# Fitting a nanobody to a DUF397 protein

The surface we are looking at belongs to a DUF397 domain-containing protein from Jiangella. Our nanobody covers a helical face, where hydrophobic side chains lie among glutamates, and reaches the edge of a neighbouring strand. Every structure and binding effect here comes from computation, with nothing measured at the bench.

Here is the target: MDNAEQPVVTPEHIRELWDAGLTGSSHQGQPALCLTADSRVVVSDRVKSGTLVITAAELRNFTRGRFTAQDARQVAWALTEELRHGAAVG

And the starting nanobody: EVQLQASGGGLVQAGGSLRLSCAASGRTDRTSIMAWFRQAPGKEREFVTAINSKSGSTSYTDSVKGRFTISRDNAKNTVYLEMNSLKPEDTAVYYCATLTVDRGYTSTGYILRMYWGQGTQVTVSS

Predicted complex (target, then binder):
């Protein structure tokens, strides 16, 4: 059985978002990290039915255009805490 | 906005202890997530520990688990880092930080901002 269900943003999600931002184009929409209705975190070009968490553009702005493994860990940690706190409380 | 004042650094012998403090002022309604980072000479700034005062959750990087403890006094908007069993490799400038969350004026997504305090030097001699 799974452990308690809560949203988790992993460093891998952040790396995937960063990579998608490097190859994405403005005519397809901007890659984004999204929270689905079942509390899963996904990278997509635009999830109309899910909750938009952060875009690739914002990730680039937050990391000031650089990206390291530590950036992935920092952002993943921060987003996980925010999603658990904000999503649970509203 | 938010101002962070870190203090408590200094020189200590290996095996010793120090307690760092970080006081937040200004818009402190956004300081539920507070963290410590450190930057050793010649290395990149790294995450040390964090606390979410709303959830009570803490997180520690592996190299400090069991030796460092983060805590928060919500009445004072202050976080503490109790550092025990200090090692020379803990030598670094320690920074406190807070994460804030905003929405853009036209977006449904979040904008994350990290506010940083000035660093405080910790030096552990062998």
């Amino acid at each position: 059985m799974d452990n308690a269900e809560q949203p988790v943003v992993t460093p891998e999600h952040i790396r995937e978002l960063w990579d998608a931002g490097l190859t994405g184009s403005s005519h397809q929409g901007q890659p984004a990290l999204c929270l689905t209705a079942d509390s899963r975190v996904v990278v997509s070009d635009r999830v109309k039915s899910g909750t938009l968490v952060i875009t690739a553009a914002e990730l680039r702005n937050f990391t000031r255009g650089r990206f390291t493994a530590q950036d992935a860990r920092q952002v993943a940690w921060a987003l996980t805490e925010e999603l658990r706190h904000g999503a649970a409380v509203g | 906005e938010v101002q962070l004042q870190a203090s408590g650094g200094g020189l200590v012998q290996a095996g010793g202890s120090l307690r760092l403090s970080c006081a937040a002022s200004g818009r402190t309604d956004r300081t539920s997530i507070m963290a410590w980072f450190r930057q050793a000479p010649g290395k990149e700034r790294e995450f040390v520990t964090a606390i979410n005062s709303k959830s009570g959750s803490t997180s520690y990087t592996d190299s400090v688990k069991g030796r460092f403890t983060i805590s928060r006094d919500n009445a004072k908007n202050t976080v503490y880092l109790e550092m025990n069993s200090l090692k020379p490799e803990d030598t670094a400038v320690y920074y406190c930080a807070t994460l804030t969350v905003d929405r853009g004026y036209t977006s449904t997504g979040y904008i994350l901002r990290m506010y940083w305090g000035q660093g405080t030097q910790v030096t552990v001699s062998s």

Numbering runs sequentially along each chain, without an antibody scheme. At the outset, the binder's CDR1 and CDR2 meet target W77 and E81, while its CDR3 stretches from V53 on the strand across E58, F62, A78, L79 and E82. All changes are in the binder, and each mutant is compared with the baseline, the best design so far.

## 1. S57F and Y110K

S57, in CDR2, only grazes target E81. Y110, in CDR3, packs against target V53 and pairs with it backbone to backbone. Together, the changes are predicted to be severely damaging. No reliable pose emerges, so we cannot read off new contacts. Losing the ring beside the strand may matter, but so may the added bulk at 57.

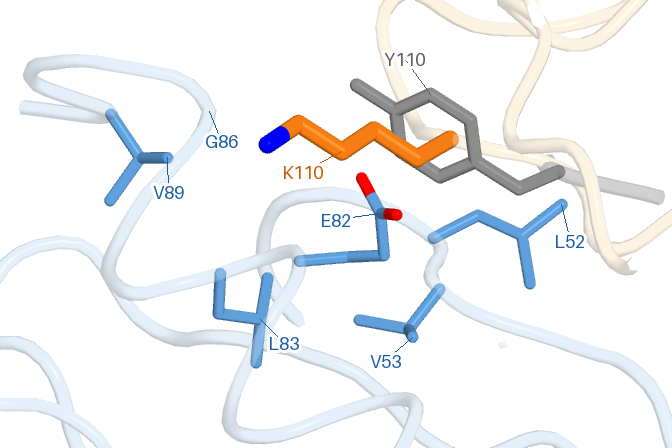
Y110K near target V53, E82 and L83, with the old side chain gray, the new one orange and target residues blue. In every panel, a dashed line is a polar contact in that particular model; some don't hold up in repeat predictions, and the text doesn't count them.

## 2. I33L

I33, in CDR1, rests on target W77 and E81. With leucine, the modelled interaction gets much weaker, and the binder has no dependable placement. Leucine is the same size but branches farther from the backbone, which suggests that shape matters here.

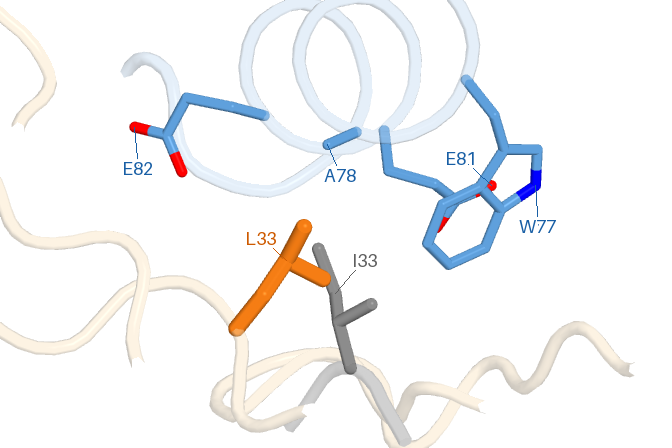
I33L beside target W77, A78, E81 and E82.

## 3. G109K

G109, in CDR3, lies lightly against target L52 and V53. Lysine is predicted to do heavy damage. The pose is again uncertain, though a long, charged side chain may be hard to accommodate beside these hydrophobic strand residues.

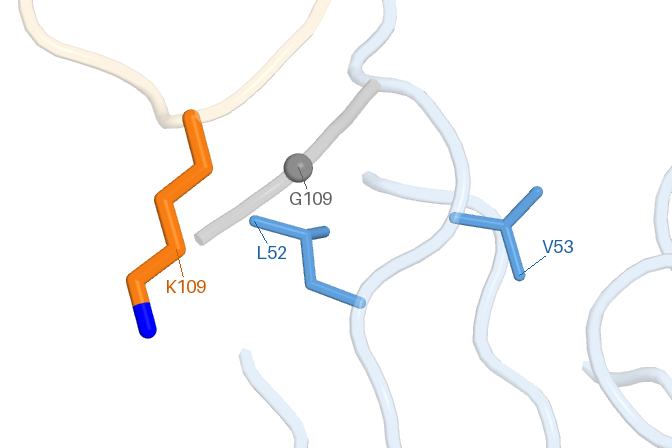
G109K near target L52 and V53, with the mutant laid onto the baseline's pose.

## 4. I111W

I111, also in CDR3, packs against target E58. The modelled interaction gets weaker with tryptophan. We have no trustworthy pose to inspect, but the large ring may crowd the spot. Our baseline is still the starting design.

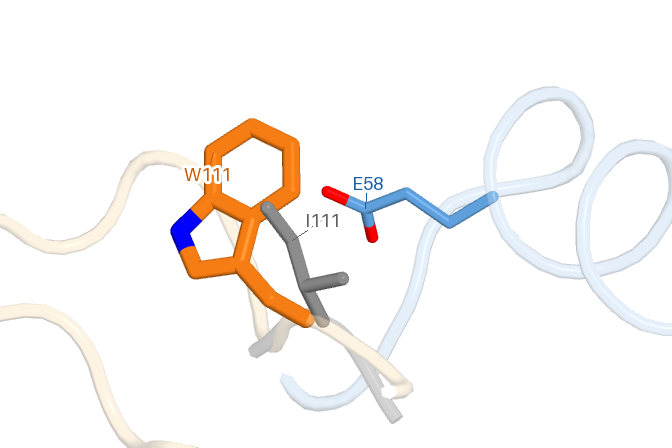
I111W next to target E58.

## 5. S32A

S32, in CDR1, makes no consistent contact with the target. Removing its hydroxyl is predicted to be advantageous, and this mutant becomes the baseline. A32 just brushes target A78. Elsewhere, binder F47 now packs on target Q70, and binder K54 forms a salt bridge with target E82. A methyl group may suit the nonpolar A78 better, letting the binder settle slightly differently.

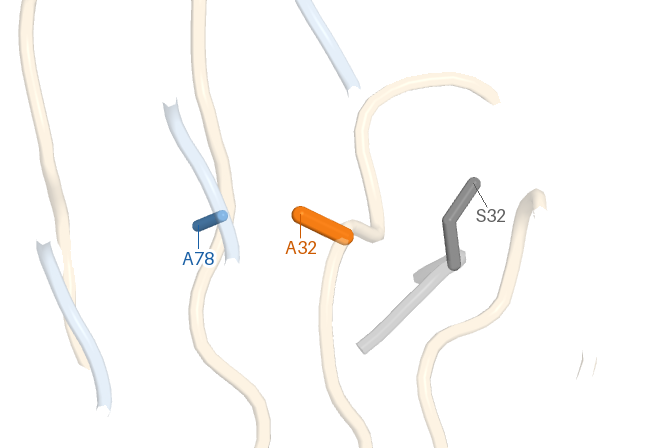
S32A near target A78, with the old binder laid onto the new pose.

## 6. I33L with A32 in place

In this baseline, I33 sits on target W77 and A78. Leucine makes the modelled interaction far weaker, so we keep isoleucine. L33 touches the same two residues, but binder L112 loses its backbone hydrogen bond to target E58. Perhaps the different branching shifts the binder enough to disturb CDR3. Notice that keeping the same neighbours need not mean keeping the fit.

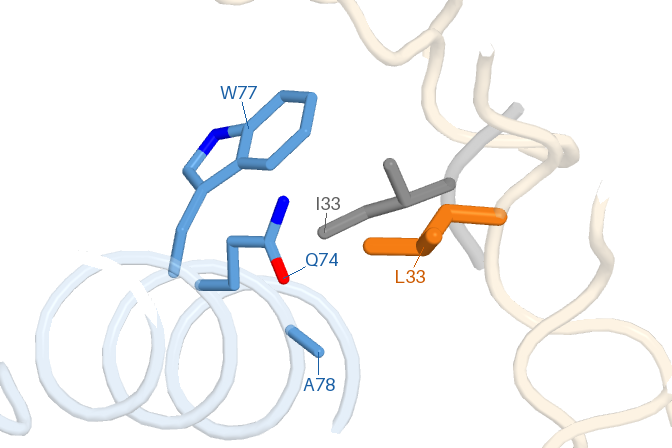
I33L among target Q74, W77 and A78.

## 7. N52G and S53W

In CDR2, N52 packs against target W77 and E81, while S53 has no regular partner. The modelled interaction gets stronger, and we carry both changes forward with A32.

The new residues touch little: G52 skims W77 and E81, and W53 skims E81. Around them, binder S55 gains a backbone hydrogen bond to E81, A32 packs on A78, and binder R30 replaces K54 in the salt bridge to E82. The loops may be seating better against the helix, although we cannot credit either change alone.

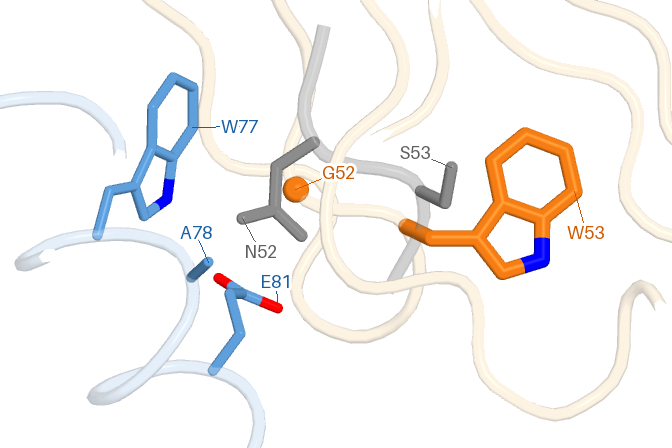
N52G and S53W beside target W77, A78 and E81.

## 8. D29F and G109P

D29, in CDR1, is in glancing contact with V89 and G90 at the target's tail, and G109 grazes target L52 and V53. This pair is predicted to be damaging, and we set it aside. F29 finds no lasting contact, whereas P109 packs on target L52 and T55. That extra packing does not yield a net gain, and this mutant alone cannot tell us which change is responsible.

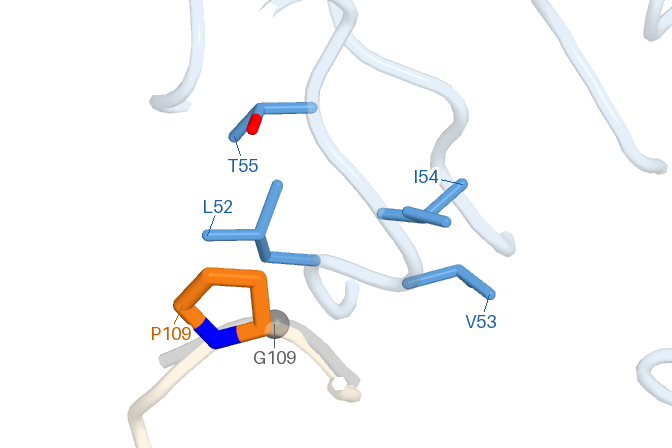
G109P against target L52, V53, I54 and T55.

## 9. D29F

Now we change only D29, with its faint contact to the target's tail. The modelled interaction weakens sharply. F29 again has no steady partner. Binder E44 gains a salt bridge to target R66, but two hydrogen bonds disappear: binder S57 to target W77, and binder Y110 to target E82. Swapping a charge for an unpartnered hydrophobic ring may unsettle CDR1 and, through it, the pose.

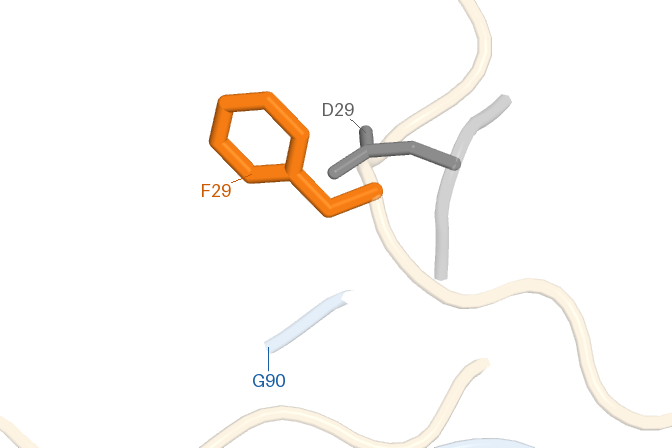
D29F near target G90.

## 10. S59F and R103L

S59, in CDR2, packs on target W77, and R103, in CDR3, just reaches target T51 and L52. The predicted damage from this pair is large. F59 spreads across target Q70, R73, Q74 and W77, while L103 loses steady contact. Target E82 loses both its salt bridge to R30 and its hydrogen bond to Y110. The wider packing may come at the expense of those polar bonds, but either change could be the cause.

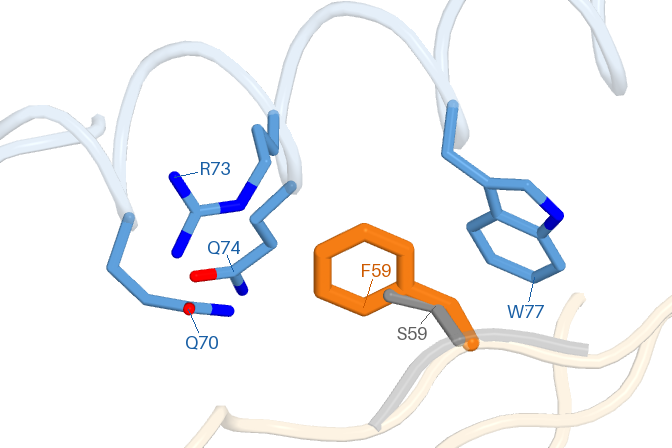
S59F beside target Q70, R73, Q74 and W77, with the old binder laid onto the new pose.

## 11. R30Y and G52L

R30, in CDR1, holds the salt bridge to target E82, and G52 sits lightly by target W77 and E81. Here the modelled interaction becomes much weaker, with no convincing pose. Tyrosine removes the positive charge, and leucine adds bulk near the helix. Either could be costly.

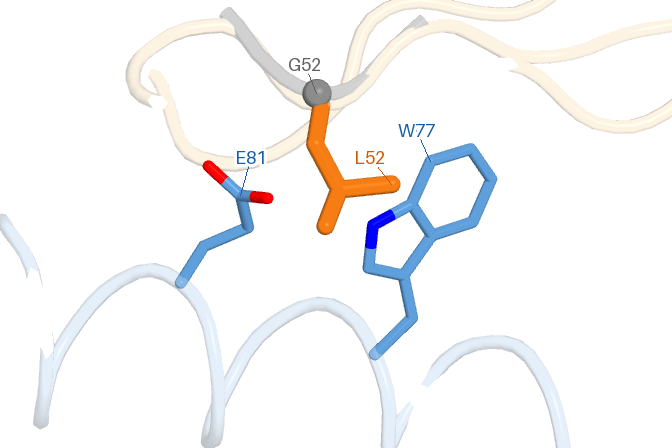
G52L near target W77 and E81, with the mutant laid onto the baseline's pose.

## 12. G109P

We return to G109, at the margin of target L52 and V53, and change it alone. Proline is predicted to be tolerated, with no advantage, so glycine stays. P109 packs on L52 and T55, while binder Y110 loses its packing on target L79, and the two effects may cancel. This points to D29F as the likelier problem in mutant 8.

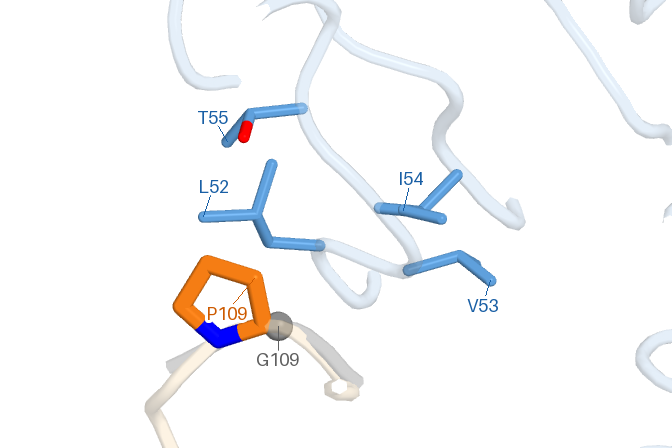
G109P alongside target L52, V53, I54 and T55.

## 13. S57T

Binder S57 hydrogen-bonds to target W77. Threonine leaves the modelled interaction about the same. T57 packs on W77 instead, apparently an even trade of a hydrogen bond for nonpolar contact. The baseline keeps serine.

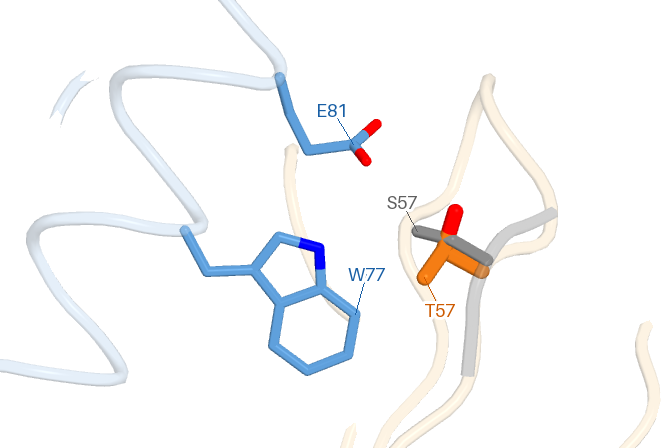
S57T near target W77 and E81.

## 14. I51W

I51, in CDR2, makes only slight contact with target W77. Tryptophan is predicted to be neutral, and we do not retain it. W51 touches W77 just as lightly, so its added bulk probably lies away from the interface.

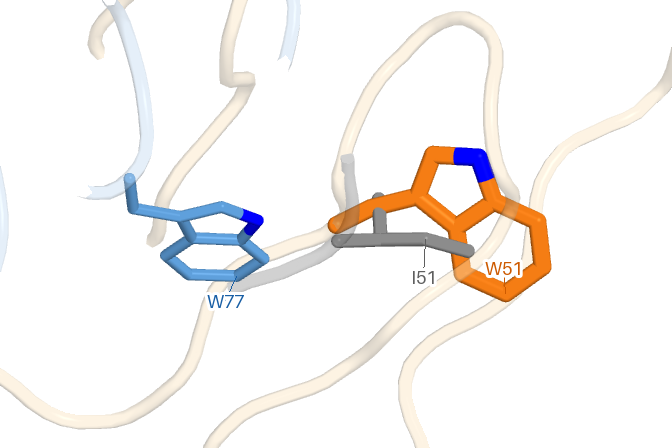
I51W near target W77.

## 15. Y110W

In this baseline, Y110 pairs with the backbone of target V53, packs on V53, L79 and E82, and hydrogen-bonds to E82. Tryptophan is predicted to be tolerated without improving matters, so tyrosine stays. W110 keeps the pairing and packing and also reaches target L83, but loses the hydrogen bond to E82. Meanwhile, binder R103 takes over the salt bridge to E82 from R30. It seems that either ring can cover this patch, and either arginine can supply the charge.

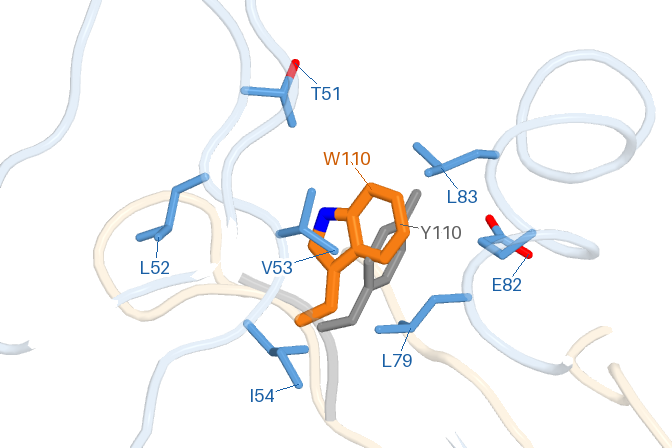
Y110W among target V53, L79, E82 and L83.

## 16. Y110T

Again we change Y110, which spans target V53, L79 and E82. With threonine, the modelled interaction gets weaker. T110 hydrogen-bonds to the V53 backbone, packs on target I54 and bonds through its own backbone to target E58, but no longer reaches L79 or E82. Binder I111 and L112 lose their contacts with E58, and R30 loses its salt bridge, although R103 now packs on E82. A small side chain probably cannot span strand and helix, leaving CDR3 to rearrange.

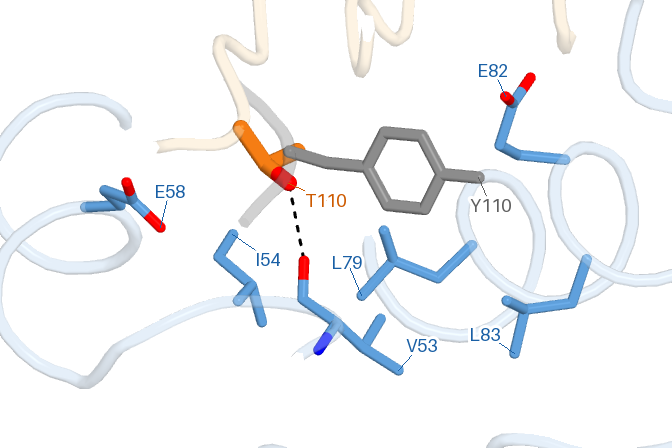
Y110T among target V53, I54, E58, L79 and E82.

## 17. I111V

I111 rests against target E58. Shortening it to valine makes no appreciable difference to the modelled interaction, and the baseline stands. V111 still packs on E58, so a compact branched side chain appears sufficient.

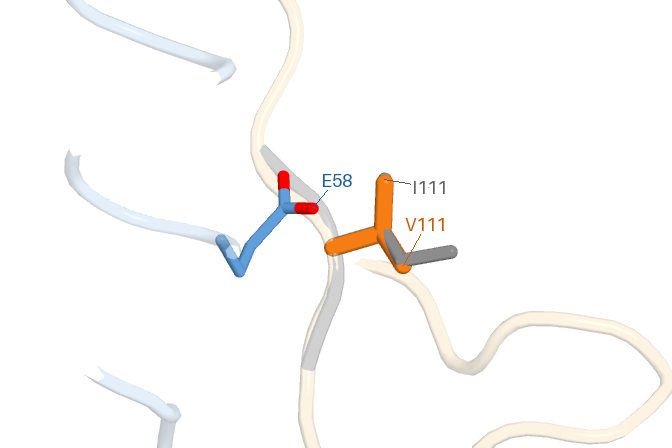
I111V next to target E58.

## What this target wants

The best design is mutant 7, carrying S32A, N52G and S53W. Its modelled interaction is far stronger than the starting design's, and its interface is predicted with confidence.

Its sequence is: EVQLQASGGGLVQAGGSLRLSCAASGRTDRTAIMAWFRQAPGKEREFVTAIGWKSGSTSYTDSVKGRFTISRDNAKNTVYLEMNSLKPEDTAVYYCATLTVDRGYTSTGYILRMYWGQGTQVTVSS

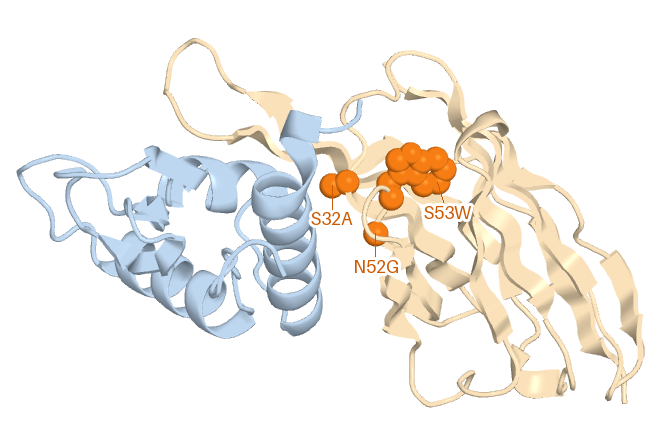
The final complex, with the target pale blue, the binder pale orange and the side chains that differ from the start as orange spheres.

Around target W77 and A78, the predictions favor a close fit: alanine at binder position 32, isoleucine at 33, and serine or threonine at 57. Glycine at 52 and tryptophan at 53 are favored as a pair. The target's glutamates take polar partners, with binder S55 bonding to E81 and an arginine, here R30, bridging to E82.

In CDR3, the predictions favor an aromatic residue at 110, paired with the V53 backbone and reaching L79, followed by isoleucine or valine against E58. Binder L99, V101 and L112 complete the packing over target I54, F62, V75 and A78, though no mutant tests them.

The predictions argue against leucine at 33, phenylalanine at 29, lysine at 109, threonine at 110 and tryptophan at 111. Extra packing alone brings no predicted gain in these mutants, so judge each change by what happens across the whole interface.